# Side-chain swaps in a minibinder against a CBS domain-containing protein

The starting design was a 69-residue helical minibinder, modelled with its third helix lying against a CBS domain-containing protein and its second helix lending support. All structures and binding effects described here came from computation rather than measurement.

Target: MATKNAGEIMVPIEQYPHVSYWSTLRQAVEKLEKATLEAHGKNSLPRALLVFDEQERLLGIVRRRDILRGLEPKFLRTMSIHHRRELFNIEVDANLVDLSTGKIAQEMHSQAETPVSEVMKPIVATVRHDDHLAKIVYKMLSRDVNLLPVLKDDKIIGVVRSVDVFREVASMLHEQLPQ

Starting binder: MSEQEKFYVRKLLKELSPEDAAIFKRNLPRFLARFRKGAKAEGIKNPSYSEFKNFMRYQIKETKEAERQ

Predicted starting complex, target first:
């Protein structure tokens, strides 16, 4: 395996978006929209936010799908599947303009004030800054995660993304094996 | 407390269950100190009620869980 470690392939924490646990889903959407993530010379929209408390401890991760789930109006969650199919099987634009546009939008705005702490997921795995590629790959695969927080002296300093790991694996495969 | 903090506290007390209100009241100085620290760290100069409420409900929940252990 290559000699690169997590500290060398990570996105530094100051370049990755994060929020506090009390931040609203509205603020989380805004943070993700405004984030421009440049890692290893590429622009990309981040797919998640790191969530911290007031003592700078990492509490969890909020992905785009977690935010969307939190914004879903509660009346859609409790409707029967039959009713939901009728709502969305009728010409959506016409129904959304006349009845559901105001109600769905109003409920989404209300849900947008709920905290990220209600939708965040726990941290299931981390790596140390000096962990090498083999261990990083192992943890990503064994824990089925696409993002690993990187720790130094028990403090988060960045994240390793699956795209960064893949790039390093590809580089290794182009290298000549030592004898 | 500031006038905004007094207003937010009164508003939140109306929304809490009796159990949660009791926890909130007995821990209020500690919770406020933490909230002010968090708001300052985030650069929030005029916190919204949503931010205040979200913070306090989390603190109440954590305190309630800690007291059960």
């Amino acid at each position: 395996m290559a000699t690169k470690n997590a500290g060398e392939i990570m996105v530094p924490i100051e370049q990755y978006p994060h929020v506090s646990y009390w931040s609203t889903l509205r603020q989380a959407v805004e943070k993700l929209e405004k984030a421009t993530l440049e890692a290893h010379g590429k622009n990309s929209l981040p797919r998640a936010l790191l969530v911290f408390d007031e003592q700078e401890r990492l509490l969890g991760i909020v992905r785009r799908r977690d935010i969307l789930r939190g914004l879903e109006p509660k009346f859609l969650r409790t409707m029967s599947i039959h009713h939901r199919r009728e709502l969305f099987n009728i010409e959506v634009d016409a129904n959304l303009v006349d009845l559901s546009t105001g109600k769905i939008a109003q409920e989404m705005h209300s849900q947008a004030e709920t905290p990220v702490s209600e939708v965040m997921k726990p941290i299931v795995a981390t790596v140390r800054h000096d962990d090498h590629l083999a261990k990083i790959v192992y943890k990503m695969l064994s824990r089925d995660v696409n993002l690993l927080p990187v720790l130094k002296d028990d403090k988060i300093i960045g994240v390793v993304r699956s795209v960064d790991v893949f790039r390093e694996v590809a580089s290794m495969l182009h290298e000549q094996l030592p004898q | 407390m500031s006038e905004q903090e007094k207003f937010y506290v009164r508003k939140l007390l109306k929304e809490l269950s009796p159990e949660d209100a009791a926890i909130f009241k007995r821990n209020l100085p500690r919770f406020l100190a933490r909230f002010r620290k968090g708001a300052k760290a985030e650069g929030i100069k005029n916190p919204s009620y949503s931010e205040f409420k979200n913070f306090m409900r989390y603190q109440i929940k954590e305190t309630k869980e800690a007291e059960r252990q």

The site consisted largely of target loops, including the aromatic neighbours Tyr21 and Trp22. Binder Phe55 rested against both, while binder Asn54 hydrogen-bonded to the target backbone and binder Tyr58 lay against target Tyr21 and Ser117. Around them, binder Glu42, Ser50, Glu51 and Gln59 formed hydrogen bonds with target Ser20, Glu113, Gln27 and Tyr21, respectively.

Each trial was built on the current lead, meaning the best design up to that point.

## Trial 1: K37H

Put simply, K37H was predicted to leave the binder sticking about as tightly as before. In helix 2, binder Lys37 had only grazed target Glu54, whereas histidine hydrogen-bonded to that residue's backbone. Such a bond may gain little when it merely replaces one to water. The swap was not kept.

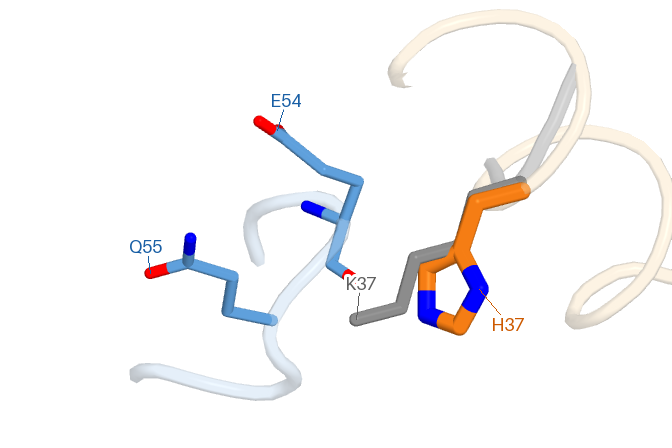
K37H near target Glu54 and Gln55, with the old side chain gray, the new one orange and target residues blue. In every panel, a dashed line is a polar contact in that particular model; a bond that most other predictions lack is treated as absent in the text.

## Trial 2: S50E, E51T and N54Y

Following S50E, E51T and N54Y, predicted binding was far worse than with the current lead. The original binder residues had hydrogen-bonded to target Glu113, Gln27 and the backbone at Trp22, but the variant could not be placed reliably. Glutamate may have repelled target Glu113, and tyrosine may have been too bulky for asparagine's place, though neither effect was isolated.

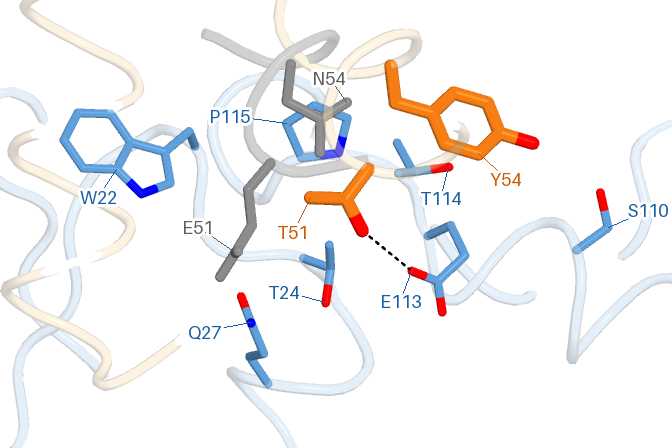
N54Y and E51T among target residues including Trp22, Gln27, Glu113 and Pro115.

## Trial 3: R34Y, I44V and N54D

Together, R34Y, I44V and N54D were expected to weaken binding greatly. No dependable arrangement of the complex emerged. Binder Arg34 had leaned on target Glu54, and binder Ile44 had skimmed target Trp22. Binder Asn54 had bonded to the backbone of target Trp22 and Glu113, so aspartate, which is charged and lacks the amide's hydrogen-bond donor, was a plausible culprit.

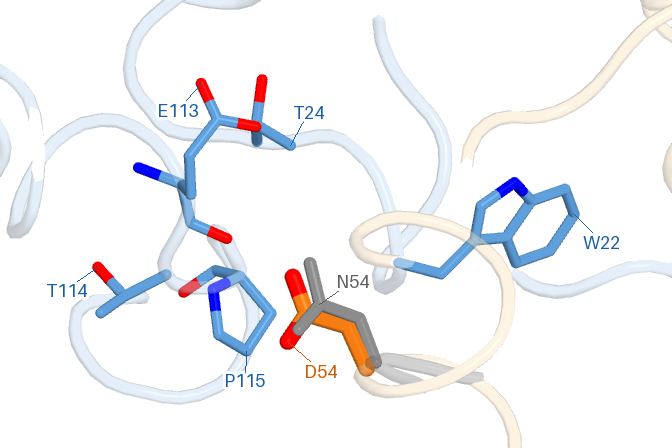
N54D laid onto the earlier design's pose, near target Trp22, Glu113 and Pro115.

## Trial 4: S50H, N54V and F55Q

Our model suggested that S50H, N54V and F55Q severely hindered recognition of the target. The variant's position was uncertain, leaving only the old contacts as clues. Valine could not reproduce the side-chain hydrogen bonds of binder Asn54, and glutamine lacked the ring that binder Phe55 had set against target Tyr21 and Trp22. Disturbing the bond from binder Ser50 to target Glu113 may also have mattered.

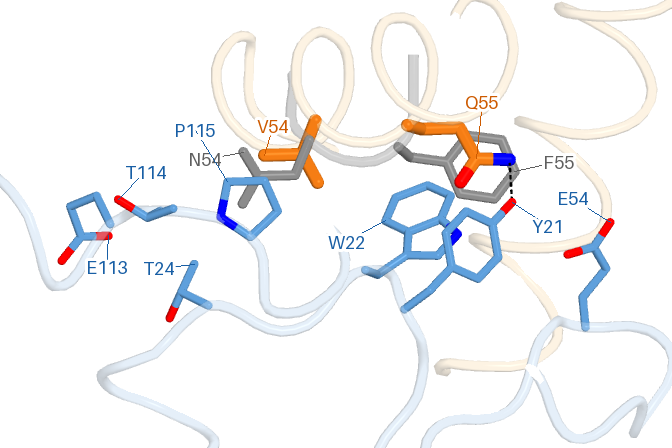
N54V and F55Q beside target Tyr21, Trp22, Glu54, Glu113 and Pro115.

## Trial 5: E51V

After E51V, the binder showed a large loss in computed affinity relative to the current lead. Binder Glu51 had lain along target Trp22 and hydrogen-bonded to target Gln27, and this swap alone left no convincing bound structure. The position probably needed both reach and a polar tip, and short, branched valine offered neither.

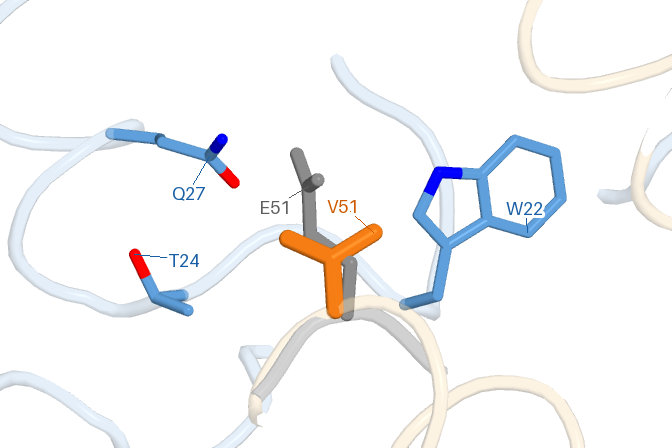
E51V with target Trp22, Thr24 and Gln27.

## Trial 6: K37N, E42Y and F55L

In short, K37N, E42Y and F55L made the modelled binder stick far less tightly. Binder Lys37 had made little contact, but binder Glu42 had bonded to target Ser20, and binder Phe55 had met the target's aromatic pair. With no trustworthy placement of the variant, the loss could not be assigned to any one swap. The starting design remained the current lead.

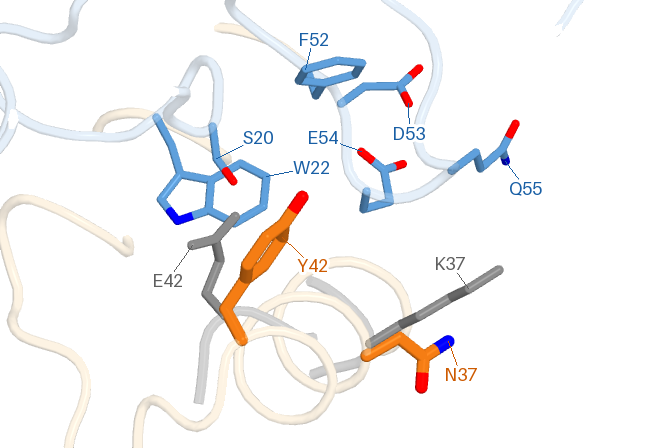
E42Y and K37N superimposed on the earlier design's pose, near target Ser20, Trp22 and Glu54.

## Trial 7: Y58W and E62K

Following Y58W and E62K, the target was predicted to be bound better than by the current lead. Binder Trp58 retained tyrosine's contacts with target Tyr21 and Ser117 and also reached target Leu59 and Met120. Its larger ring system probably covered more of this nonpolar patch. Binder position 62 made no lasting contact before or after, although a contribution from its charge reversal could not be excluded. Both swaps were carried forward.

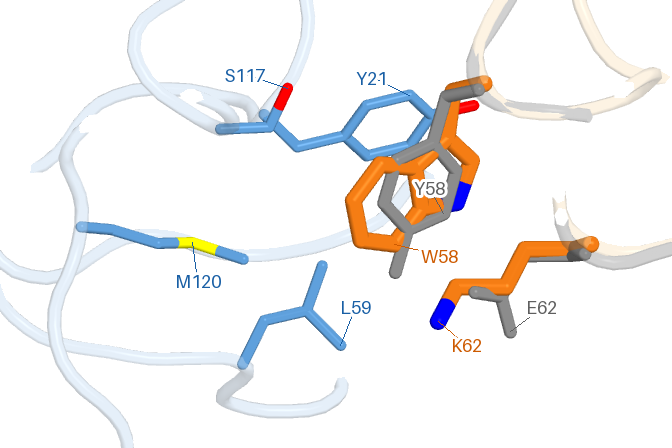
Y58W and E62K with target Tyr21, Leu59, Ser117 and Met120.

## Trial 8: F55L

On its own, F55L was expected to weaken binding sharply. Binder Phe55 had nestled against target Tyr21, Trp22 and Glu54, and the leucine variant found no reliable fit. Since leucine is also hydrophobic, the site seemed to need more than a greasy side chain, most likely the size and flat face of a ring.

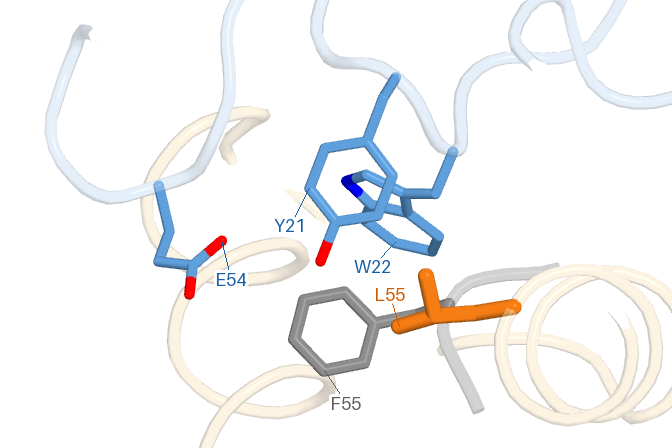
F55L beside target Tyr21, Trp22 and Glu54.

## Trial 9: R34F, A39I and E42A

Our model suggested that R34F, A39I and E42A had little net effect on recognition. Binder positions 34 and 39 stayed at the fringes of target Glu54 and Trp22, respectively. Binder Ala42 gave up glutamate's hydrogen bond to target Ser20, which implied that the bond was dispensable, unless the other swaps compensated. None was kept.

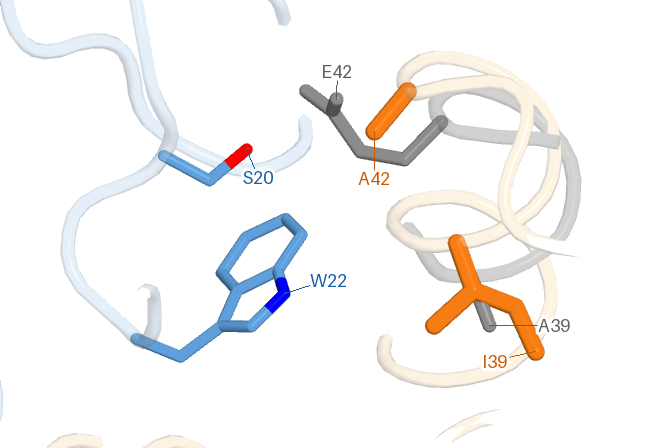
E42A and A39I near target Ser20 and Trp22.

## Trial 10: G38A

After G38A, the binder showed a gain in predicted affinity over the current lead. In helix 2, binder Gly38 had scarcely reached target Trp22, whereas alanine settled against it. The added methyl group probably filled a small gap, and alanine's stronger preference for helices may have helped too. The swap was carried forward.

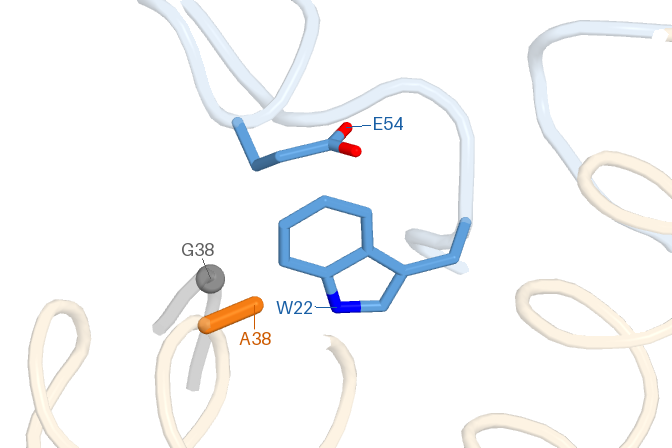
G38A with target Trp22 and Glu54.

## Trial 11: R30K and K64R

Put simply, R30K and K64R left the binder's computed grip about the same. Neither binder position engaged the target steadily before or after, and both swaps preserved a positive charge, so the interface probably noticed little difference. The current lead stood.

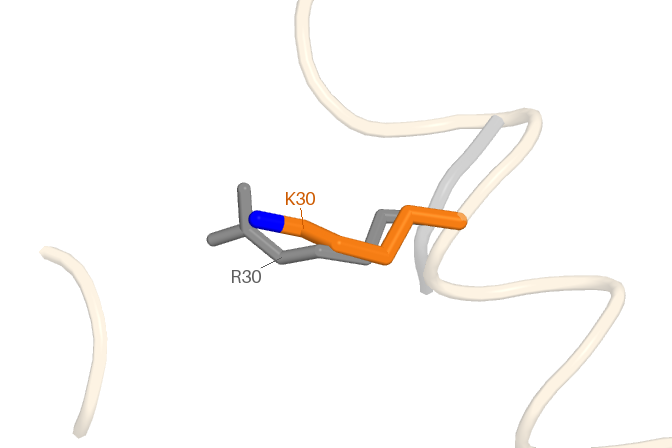
R30K, with no target residue close enough to be drawn.

## Trial 12: A38R and N54D

Following A38R and N54D, modelled binding was far poorer than with the current lead. The variant had no well-defined place on the target. Arginine may have been too large for the space where binder Ala38 met target Trp22, while aspartate again removed the donor that binder Asn54 offered the target backbone. Either could have accounted for the loss.

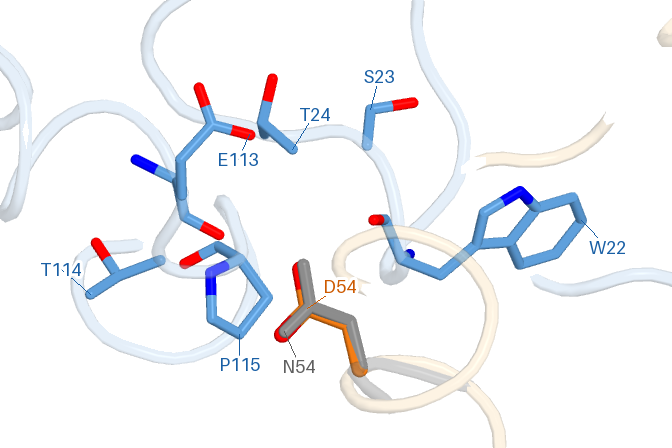
N54D overlaid on the earlier design's pose, beside target Trp22, Glu113 and Pro115.

## Trial 13: R10K, R30E and I44T

The combination of R10K, R30E and I44T was expected to improve binding. The contacts did not explain why. Binder positions 10 and 30 had no persistent target partner in either design, and threonine at binder loop position 44 lost isoleucine's faint contact with target Trp22. All three swaps were carried forward, with none singled out for credit.

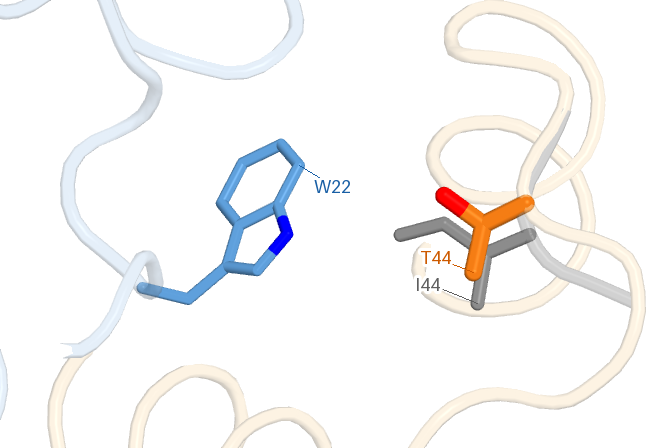
I44T near target Trp22.

## Trial 14: A33K and W58Y

Our model suggested that A33K and W58Y hindered recognition of the target. Binder position 33 had no stable contact either way, while restoring tyrosine at binder position 58 gave up target Leu59 and Met120. This mirrored trial 7 and strengthened the case for tryptophan, although a second swap was again present. Neither was kept.

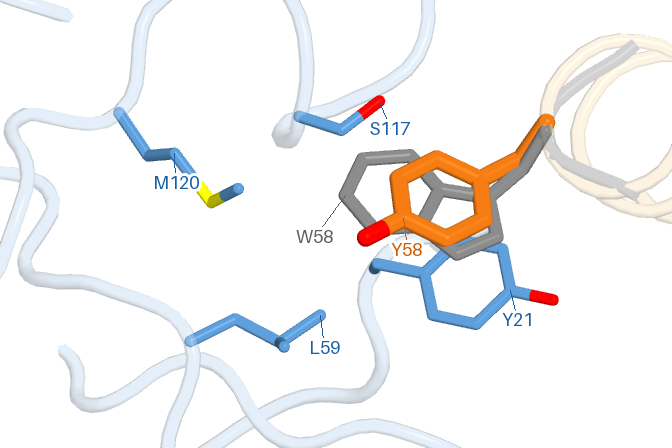
W58Y with target Tyr21, Leu59, Ser117 and Met120.

## Trial 15: K11R

After K11R, predicted affinity was roughly on a par with the current lead. Neither lysine nor arginine at this site in binder helix 1 held a contact with the target, and the charge was unchanged. The swap was not retained.

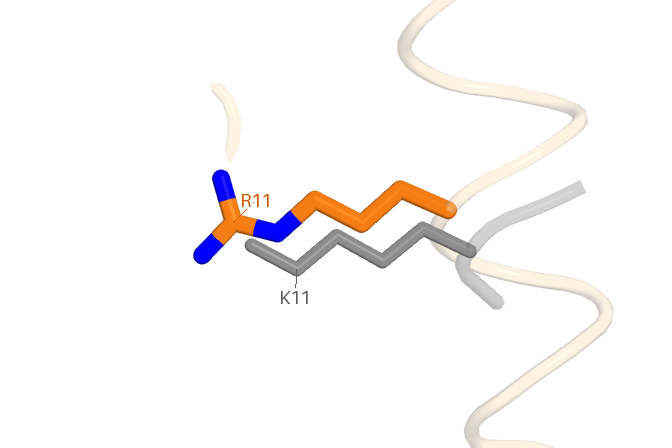
K11R, with no target residue near enough to show.

## Trial 16: S50K, E51D and W58R

In plain terms, S50K, E51D and W58R were predicted to make the binder stick much less tightly. No credible complex was obtained. Aspartate may have been too short to reach target Gln27 as binder Glu51 had, and arginine was probably a poor substitute for tryptophan beside target Leu59 and Met120. Lysine might have paired with target Glu113 in place of binder Ser50, but any such benefit did not rescue the combination.

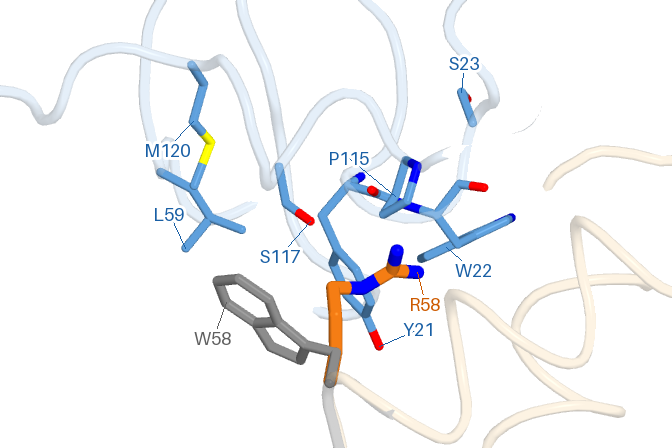
W58R laid onto the earlier design's pose, near target Tyr21, Leu59, Ser117 and Met120.

## The final design

The best design came from trial 13 and carried R10K, R30E, G38A, I44T, Y58W and E62K. It was predicted to bind far better than the start, and its interface was modelled with confidence.

Final binder: MSEQEKFYVKKLLKELSPEDAAIFKRNLPEFLARFRKAAKAEGTKNPSYSEFKNFMRWQIKKTKEAERQ

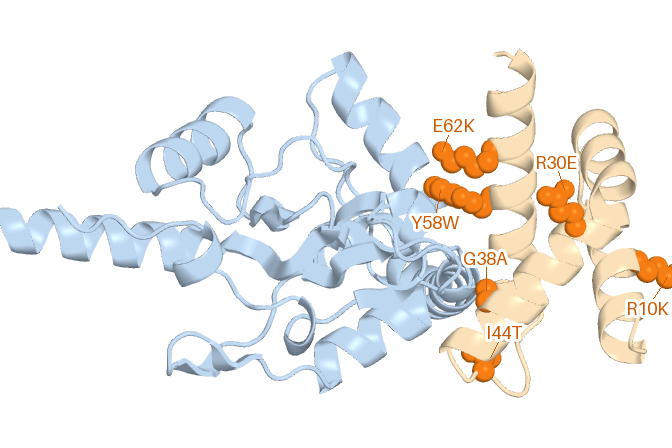
The whole final complex, with the target pale blue, the binder pale orange and side chains that differ from the start as orange spheres.

## What this target wants from a binder

The predictions favored close packing around target Tyr21 and Trp22. On the binder, that meant phenylalanine at 55, a small alanine at 38, and tryptophan at 58 extending to target Leu59 and Met120. Single swaps supported the choices at 55 and 38, while the case for 58 rested on combined swaps.

They also favored keeping the polar contacts of binder helix 3: a long glutamate at 51 reaching target Gln27, and an asparagine at 54 bonding to the target backbone, though the latter was never changed alone. Binder Ser50 bonded to target Glu113, and binder Gln59 to target Tyr21 and Glu54, but their individual importance went untested. Binder Glu42 appeared more replaceable.

The clearest binder swaps to avoid were E51V and F55L. Every combination that replaced binder Asn54, or put arginine at binder position 38 or 58, was also predicted to bind far worse, while merely trading lysine and arginine away from the interface made little difference.